User: The target is the F5/8 type C domain-containing protein from Methylomagnum ishizawai.

Target sequence: MTRHQARNLTTSIRKAIGALAVSTAAYSDVVDLGEKFSFTKLVAIKRGTASTSETLIIEVSHDNSAWVTAPNLAMTGLVSSPSSGDSMVVAGIPSARYARVKFTNGSGAAQTALVLELVALEG

Starting binder: DEMIAAYFISFIVQFLIVDDVVYDKEELDVKKGKDGNTYYLTIYETGNTYKAKVKGNSQNIKKV

In silico complex, binder last:
Amino acid sequence: MTRHQARNLTTSIRKAIGALAVSTAAYSDVVDLGEKFSFTKLVAIKRGTASTSETLIIEVSHDNSAWVTAPNLAMTGLVSSPSSGDSMVVAGIPSARYARVKFTNGSGAAQTALVLELVALEG
Amino acid sequence: DEMIAAYFISFIVQFLIVDDVVYDKEELDVKKGKDGNTYYLTIYETGNTYKAKVKGNSQNIKKV
């Protein structure tokens, strides 16, 4: 067997939001990536009810106050496999000190057990 | 119970996250299932295999 090596995550957060109405936004807690940008990737994960026109994005901020979308990470497609327990996953560039997940629920179904997670991967 | 997520670009797995550990594609043996949307991801380091059903950004992944 060849080399086996894995990276440990140094920061992850998970927020059980629970219920969320159709077409309403919810946010994870904020991850402070620190003064040194050693992270190479951010991963946002949504678990809950499949809905139509869901959006999952990662936002970043230099000051924990003004937020911008991390480059090119908004989900653009519709989820067509609506079973409980499916996840949505997007990845982004940690271009600022602070990061959070923004999930906007779709119009098709309310969330009843929404969970948002944000993971920072070191490179 | 485990946090399990995978990231795919153009049907090619880039990494698999299990709890607090990330495995890049070089750490994974990938086998495609018969229905076209199923992948079996075996972590070389641990020998564990995960069955992933993936459509777009939506996924269902369970340890097998």
């Amino acid at each position: 067997m060849t080399r086996h090596q894995a990276r440990n995550l140094t920061t992850s957060i998970r927020k059980a939001i629970g219920a969320l109405a159709v077409s309403t936004a919810a946010y994870s807690d904020v991850v402070d990536l620190g003064e040194k940008f050693s992270f190479t990737k951010l991963v946002a994960i949504k678990r809950g009810t499949a809905s139509t026109s869901e959006t999952l994005i990662i936002e970043v901020s230099h000051d924990n106050s003004a937020w911008v979308t991390a480059p090119n990470l908004a989900m653009t497609g519709l989820v067509s496999s609506p079973s409980s327990g499916d996840s949505m996953v997007v990845a982004g560039i940690p271009s600022a000190r602070y990061a959070r997940v923004k999930f906007t629920n779709g119009s098709g179904a309310a969330q009843t057990a929404l969970v948002l997670e944000l993971v920072a991967l070191e490179g | 119970d485990e946090m399990i997520a995978a990231y795919f670009i153009s049907f090619i797995v880039q990494f698999l996250i299990v709890d607090d550990v990330v495995y890049d594609k070089e750490e994974l043996d990938v086998k495609k299932g018969k229905d076209g949307n199923t992948y079996y991801l075996t972590i070389y380091e641990t020998g564990n295999t995960y069955k992933a059903k993936v459509k777009g950004n939506s996924q269902n992944i369970k340890k097998v």

All structures and effects here are computed, not measured by experiment.

In the model, does mutating the binder's glutamine 59 to valine and asparagine 60 to valine tighten or loosen the complex?

Expert: It tightens the modelled complex, and this becomes the working design. Asn60 only grazed the target, whereas Val60 nestles against target Leu78, Pro82 and Asp86, a partly hydrophobic patch that plausibly suits it. The pose shifts, and position 59 moves its backbone hydrogen bond from target Ser87 to Val89. Neither mutation can be credited alone.

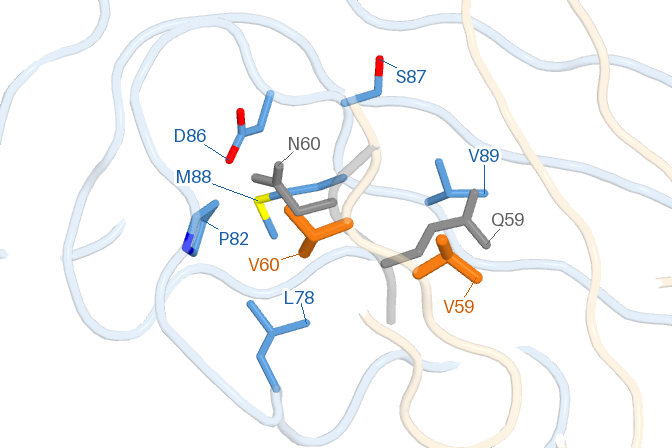
Asparagine 60 to valine and glutamine 59 to valine near target Leu78, Pro82 and Val89, with old side chains gray, new ones orange and target residues blue. The close-ups each come from a single predicted structure, whose polar contacts are dashed; the text goes by what most predictions agree on, which may be fewer bonds.

User: What do glutamine 14 to lysine, valine 21 to threonine and glutamate 27 to isoleucine do to the complex's strength?

Expert: They are predicted to weaken it greatly, leaving no reliable pose. None of the original residues touched the target appreciably, so contacts don't explain this.

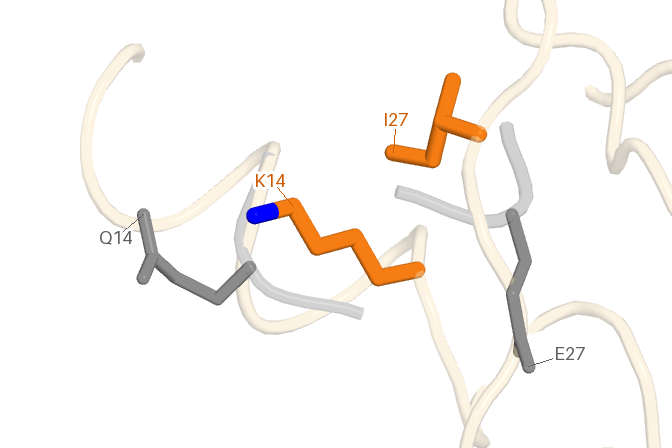
Glutamate 27 to isoleucine and glutamine 14 to lysine, with no target residue close enough to draw.

User: Do glutamate 2 to aspartate, lysine 55 to valine and asparagine 57 to serine damage the interface?

Expert: Yes, predicted binding suffers badly, with no dependable pose. Glu2 hydrogen-bonded to target Arg47 through backbone, Lys55 lay against target Gly77 to Val79, and Asn57 bonded to the backbone of target Asn72 and Ala91. Serine may be too short to replace asparagine there.

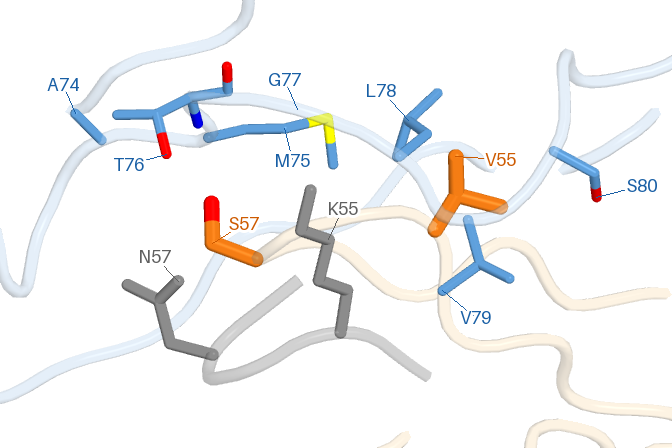
Asparagine 57 to serine and lysine 55 to valine beside target Ala74 to Ser80.

User: For tighter binding, is isoleucine 17 to leucine, valine 22 to alanine and aspartate 24 to lysine worth synthesizing?

Expert: No, it is predicted to bind far worse, without a clear placement. Ile17 touched target Leu9, Val22 covered target Arg7 and Leu121, and Asp24 formed a salt bridge with Arg7. Alanine offers less surface, and lysine would probably repel the arginine.

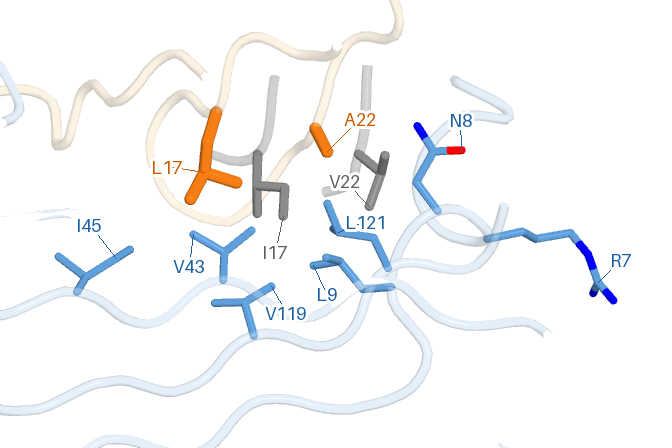
Valine 22 to alanine and isoleucine 17 to leucine near target Arg7, Leu9 and Leu121.

User: Do glutamate 27 to isoleucine and glycine 33 to leucine tighten or loosen the complex?

Expert: They loosen it sharply in the model, which finds no convincing pose. Neither loop position had a lasting target contact, so the cause is unclear. The binder's loop may need glycine's flexibility.

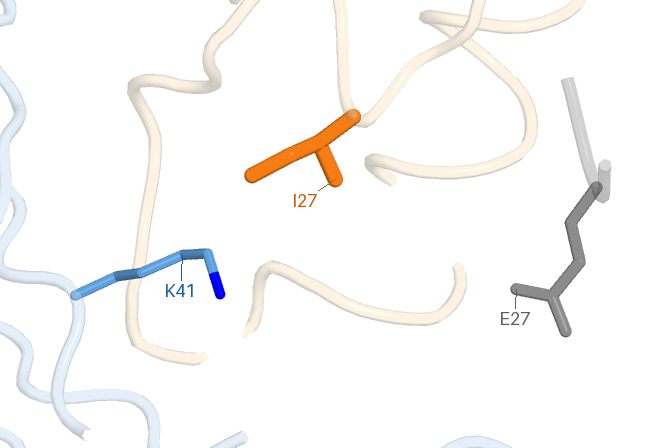
Glutamate 27 to isoleucine, with target Lys41.

User: How do aspartate 1 to glutamate, aspartate 20 to asparagine and lysine 55 to glutamate affect its strength?

Expert: They weaken the predicted complex severely, and its pose becomes uncertain. Asp1 brushed target Arg47, Asp20 paired backbones with target Leu9, and Lys55 met the target loop around Leu78. Asparagine could keep that backbone bond, so no cause stands out.

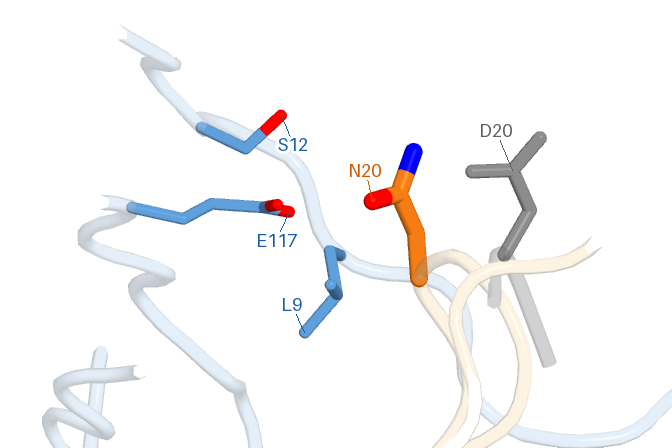
Aspartate 20 to asparagine near target Leu9, Ser12 and Glu117.

User: Do aspartate 20 to proline and isoleucine 61 to leucine harm the interface?

Expert: Yes, heavily, according to the model, which cannot place the binder reliably. Asp20 and Ile61 made backbone hydrogen bonds with target Leu9 and Ser87, respectively. Proline lacks an amide hydrogen and restricts the backbone, which may disrupt the first pairing.

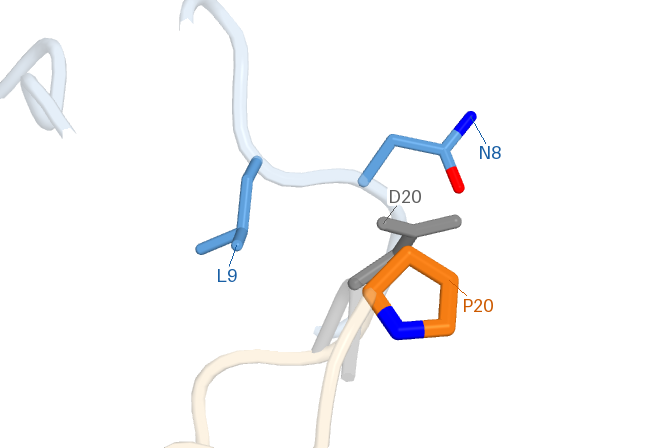
Aspartate 20 to proline beside target Asn8 and Leu9.

User: Is tyrosine 7 to glutamine, phenylalanine 15 to leucine and lysine 62 to arginine worth making?

Expert: No, expected binding is much worse, with no settled pose. Tyr7 rested on target Lys41 and Ala91, Phe15 on target Val43 and Leu121, and Lys62 on target Asp86. Removing both rings plausibly leaves nonpolar surface poorly covered.

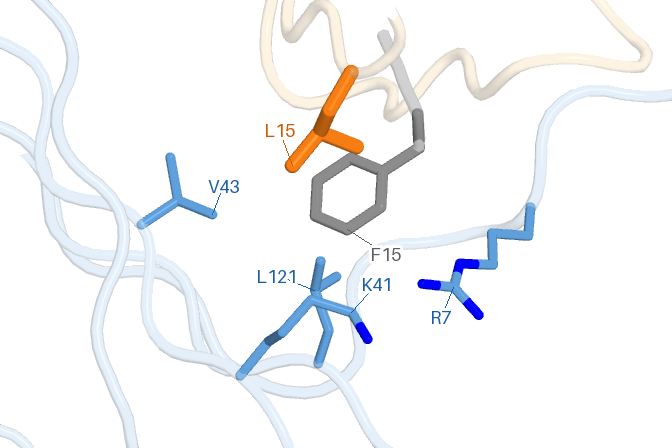
Phenylalanine 15 to leucine near target Val43 and Leu121.

User: Is the complex tighter or looser with isoleucine 4 to leucine and alanine 6 to proline?

Expert: Much looser in the model, and without a trustworthy pose. Ile4's backbone bonded to target Ser87, while Ala6 grazed target Val89. Proline may distort the binder strand holding both.

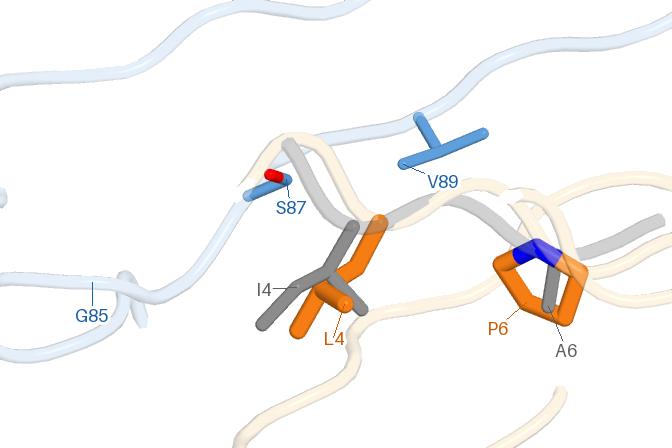
Isoleucine 4 to leucine and alanine 6 to proline near target Ser87 and Val89.

User: What do valine 59 to tyrosine and lysine 62 to asparagine do to its strength?

Expert: They greatly weaken predicted binding, though the contacts hardly show why. Tyr59 keeps the backbone bond with target Val89 and adds packing there, and Asn62 still touches target Asp86. Losing a positive charge near that aspartate might contribute.

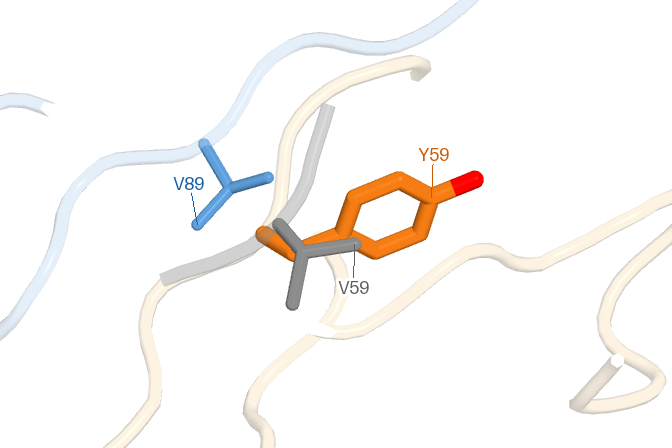
Valine 59 to tyrosine beside target Val89.

User: Do glutamate 2 to histidine and lysine 55 to phenylalanine damage the interface?

Expert: No, predicted binding holds about level, and the working design stays. His2 loses the hydrogen bond to target Arg47, and Phe55 gives up lysine's contacts with target Gly77 to Val79, suggesting these are dispensable.

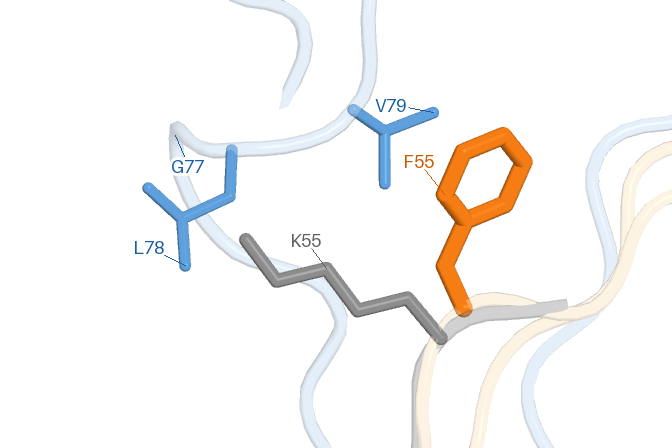
Lysine 55 to phenylalanine near target Gly77, Leu78 and Val79.

User: Should I synthesize tyrosine 7 to isoleucine, isoleucine 17 to lysine and lysine 62 to isoleucine?

Expert: No, predicted binding is far poorer and the pose unresolved. The variant removes the ring against target Lys41 and Ala91, puts a charge where isoleucine met hydrophobic target Leu9, and removes one beside target Asp86. Any of these could hurt.

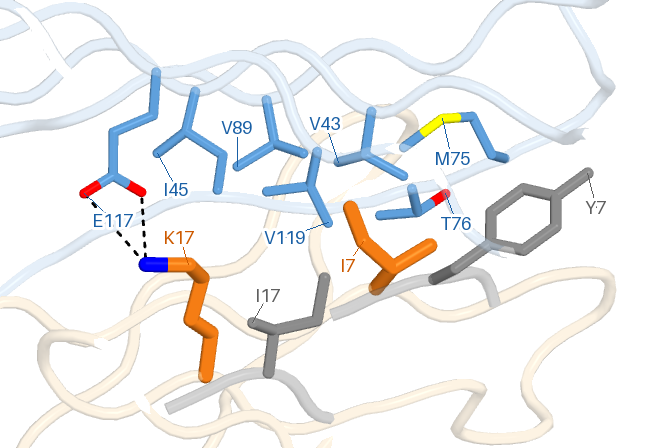
Tyrosine 7 to isoleucine and isoleucine 17 to lysine near target Val43, Ile45 and Val119.

User: Do valine 22 to alanine and aspartate 24 to serine tighten or loosen the complex?

Expert: They loosen the modelled complex drastically, leaving no firm pose. Serine cannot form aspartate's salt bridge with target Arg7, and alanine would cover less of Arg7 and target Leu121. Repulsion is evidently not needed to upset this region.

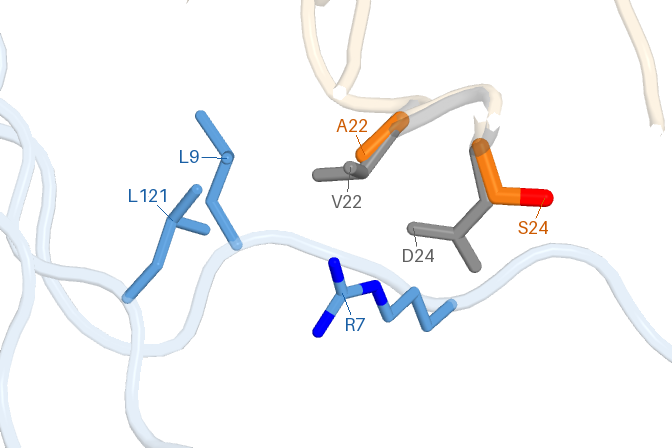
Valine 22 to alanine and aspartate 24 to serine near target Arg7, Leu9 and Leu121.

User: What happens to its strength with valine 22 to phenylalanine, valine 59 to proline and isoleucine 61 to methionine?

Expert: Predicted strength falls steeply, and no credible pose emerges. These positions paired backbones with target Arg7, Val89 and Ser87, respectively. Proline probably interrupts the strand pairing, and phenylalanine may crowd the site.

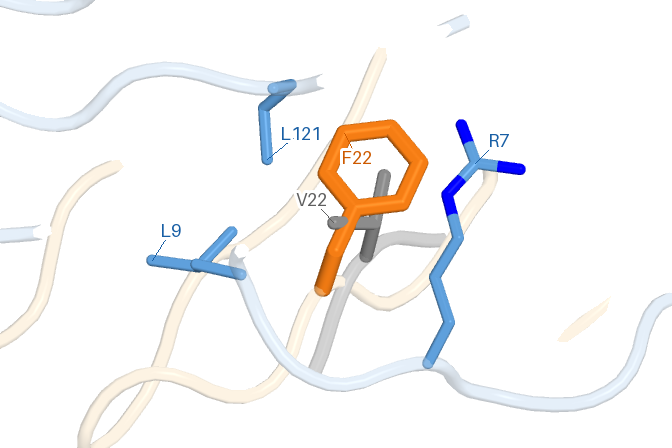
Valine 22 to phenylalanine near target Arg7, Leu9 and Leu121.

User: Do isoleucine 12 to arginine, glutamate 27 to isoleucine and serine 58 to alanine harm the interface?

Expert: No, predicted binding benefits, and this becomes the working design. Unlike glutamate, Ile27 lies against target His4, Gln5 and Ala6. Ala58 touches target Met75 as serine did, and position 12 still has no stable contact. Binder Ile17, Asp24 and Glu26 gain contacts with target Val119, Arg3 and Thr2, respectively. A better grip on the target's N-terminal segment may explain the gain, but Ile27 also appeared in two much poorer variants, so the credit stays with the combination.

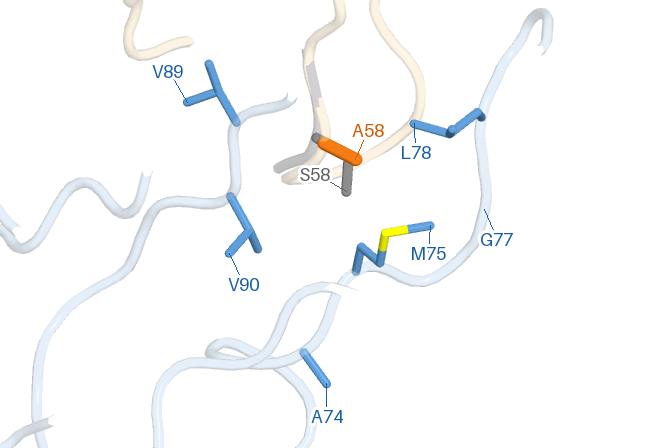
Serine 58 to alanine near target Met75, Leu78 and Val89.

User: Is alanine 6 to glycine, phenylalanine 15 to glutamate and aspartate 19 to valine worth making?

Expert: No, the model predicts much weaker binding and no definite pose. Ala6 and Asp19 only skimmed the target, but Phe15 covered target Val43 and Leu121, where a charged glutamate is probably unwelcome.

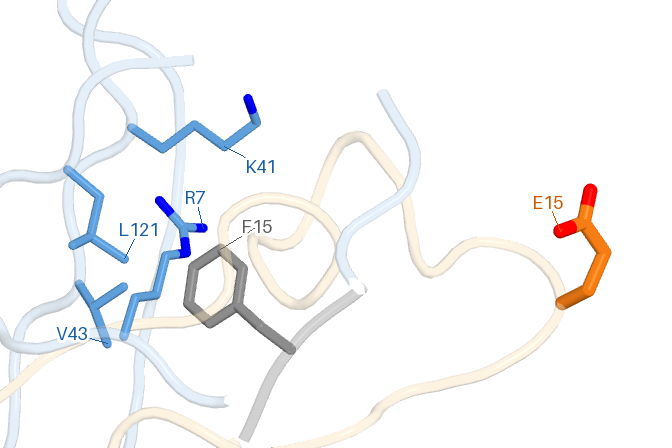
Phenylalanine 15 to glutamate near target Val43 and Leu121.

User: Is the complex tighter or looser with valine 22 to leucine, valine 54 to tyrosine and valine 59 to phenylalanine?

Expert: Far looser in the model, with no secure placement. Val22 fitted against target Arg7, Leu9 and Leu121, Val54 grazed target Val79, and Val59 paired with target Val89. Larger side chains may fit these strand positions poorly.

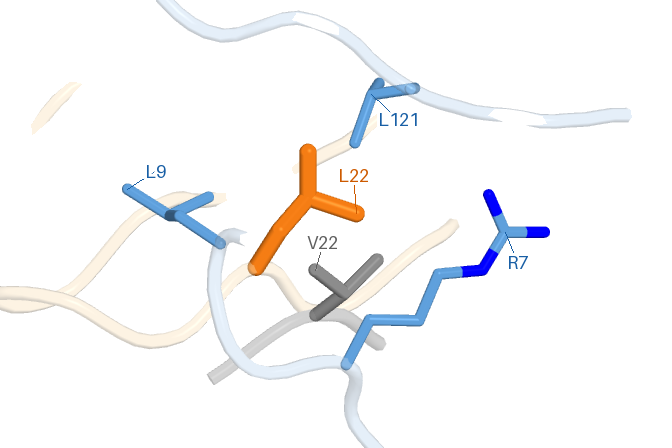
Valine 22 to leucine near target Arg7, Leu9 and Leu121.

User: What do isoleucine 4 to leucine and glutamate 26 to aspartate do to its strength?

Expert: They weaken predicted binding considerably. Leu4 keeps the backbone bond to target Ser87, but the shorter Asp26 loses target Thr2 while retaining His4. Binder Asp24 also loses its salt bridge with target Arg3, and Val22 leaves target Leu121, suggesting this edge loosens.

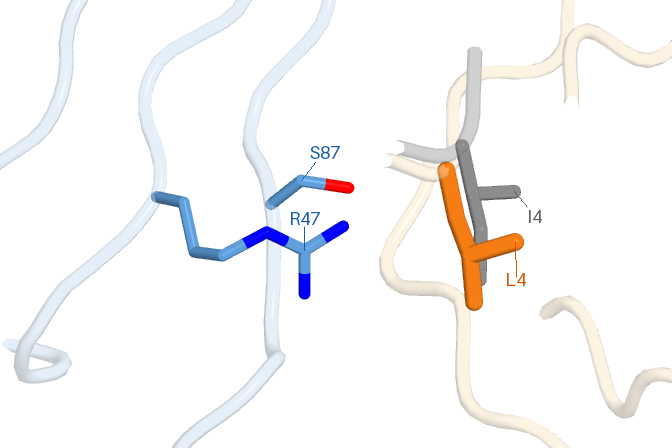
Isoleucine 4 to leucine near target Arg47 and Ser87.

User: Which design is best overall?

Expert: The one carrying Arg12, Ile27, Ala58, Val59 and Val60. It is predicted to bind far better than the start, with a confidently modelled interface.

Its sequence: DEMIAAYFISFRVQFLIVDDVVYDKEILDVKKGKDGNTYYLTIYETGNTYKAKVKGNAVVIKKV

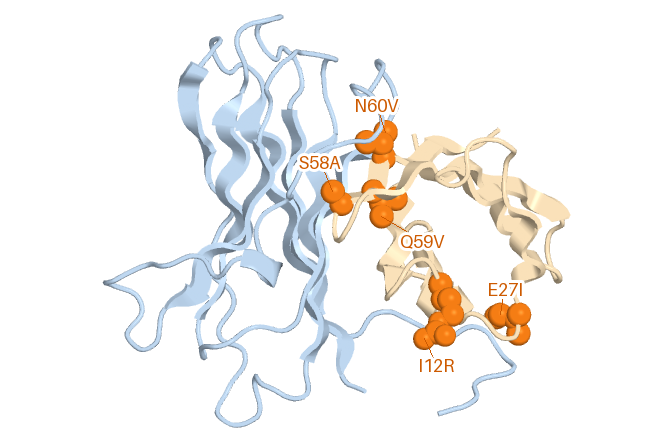
The whole final complex, with the target pale blue, the binder pale orange and changed side chains as orange spheres.

User: What does this target want from a binder?

Expert: The predictions favor backbone pairing along two edges: binder Asp20 and Val22 with target Leu9 and Arg7, and binder Asn57, Val59 and Ile61 with target Ala91, Val89 and Ser87.

They also favor aromatic rings at binder positions 7 and 15, over target Ala91, Val43 and Leu121, and compact hydrophobic residues at 17, 22 and 60, against target Leu9, Leu121 and Leu78. Binder Asp24 supplies a negative charge for target Arg3 and Arg7, Glu26 and Ile27 reach the target's N-terminal segment, and Lys62 sits by target Asp86.

They argue against prolines in strands or backbone pairings, charges on the hydrophobic patches, resizing Val22, enlarging Val59 and removing Asp24's charge. Because the mutations came in groups, each single-position preference remains an inference.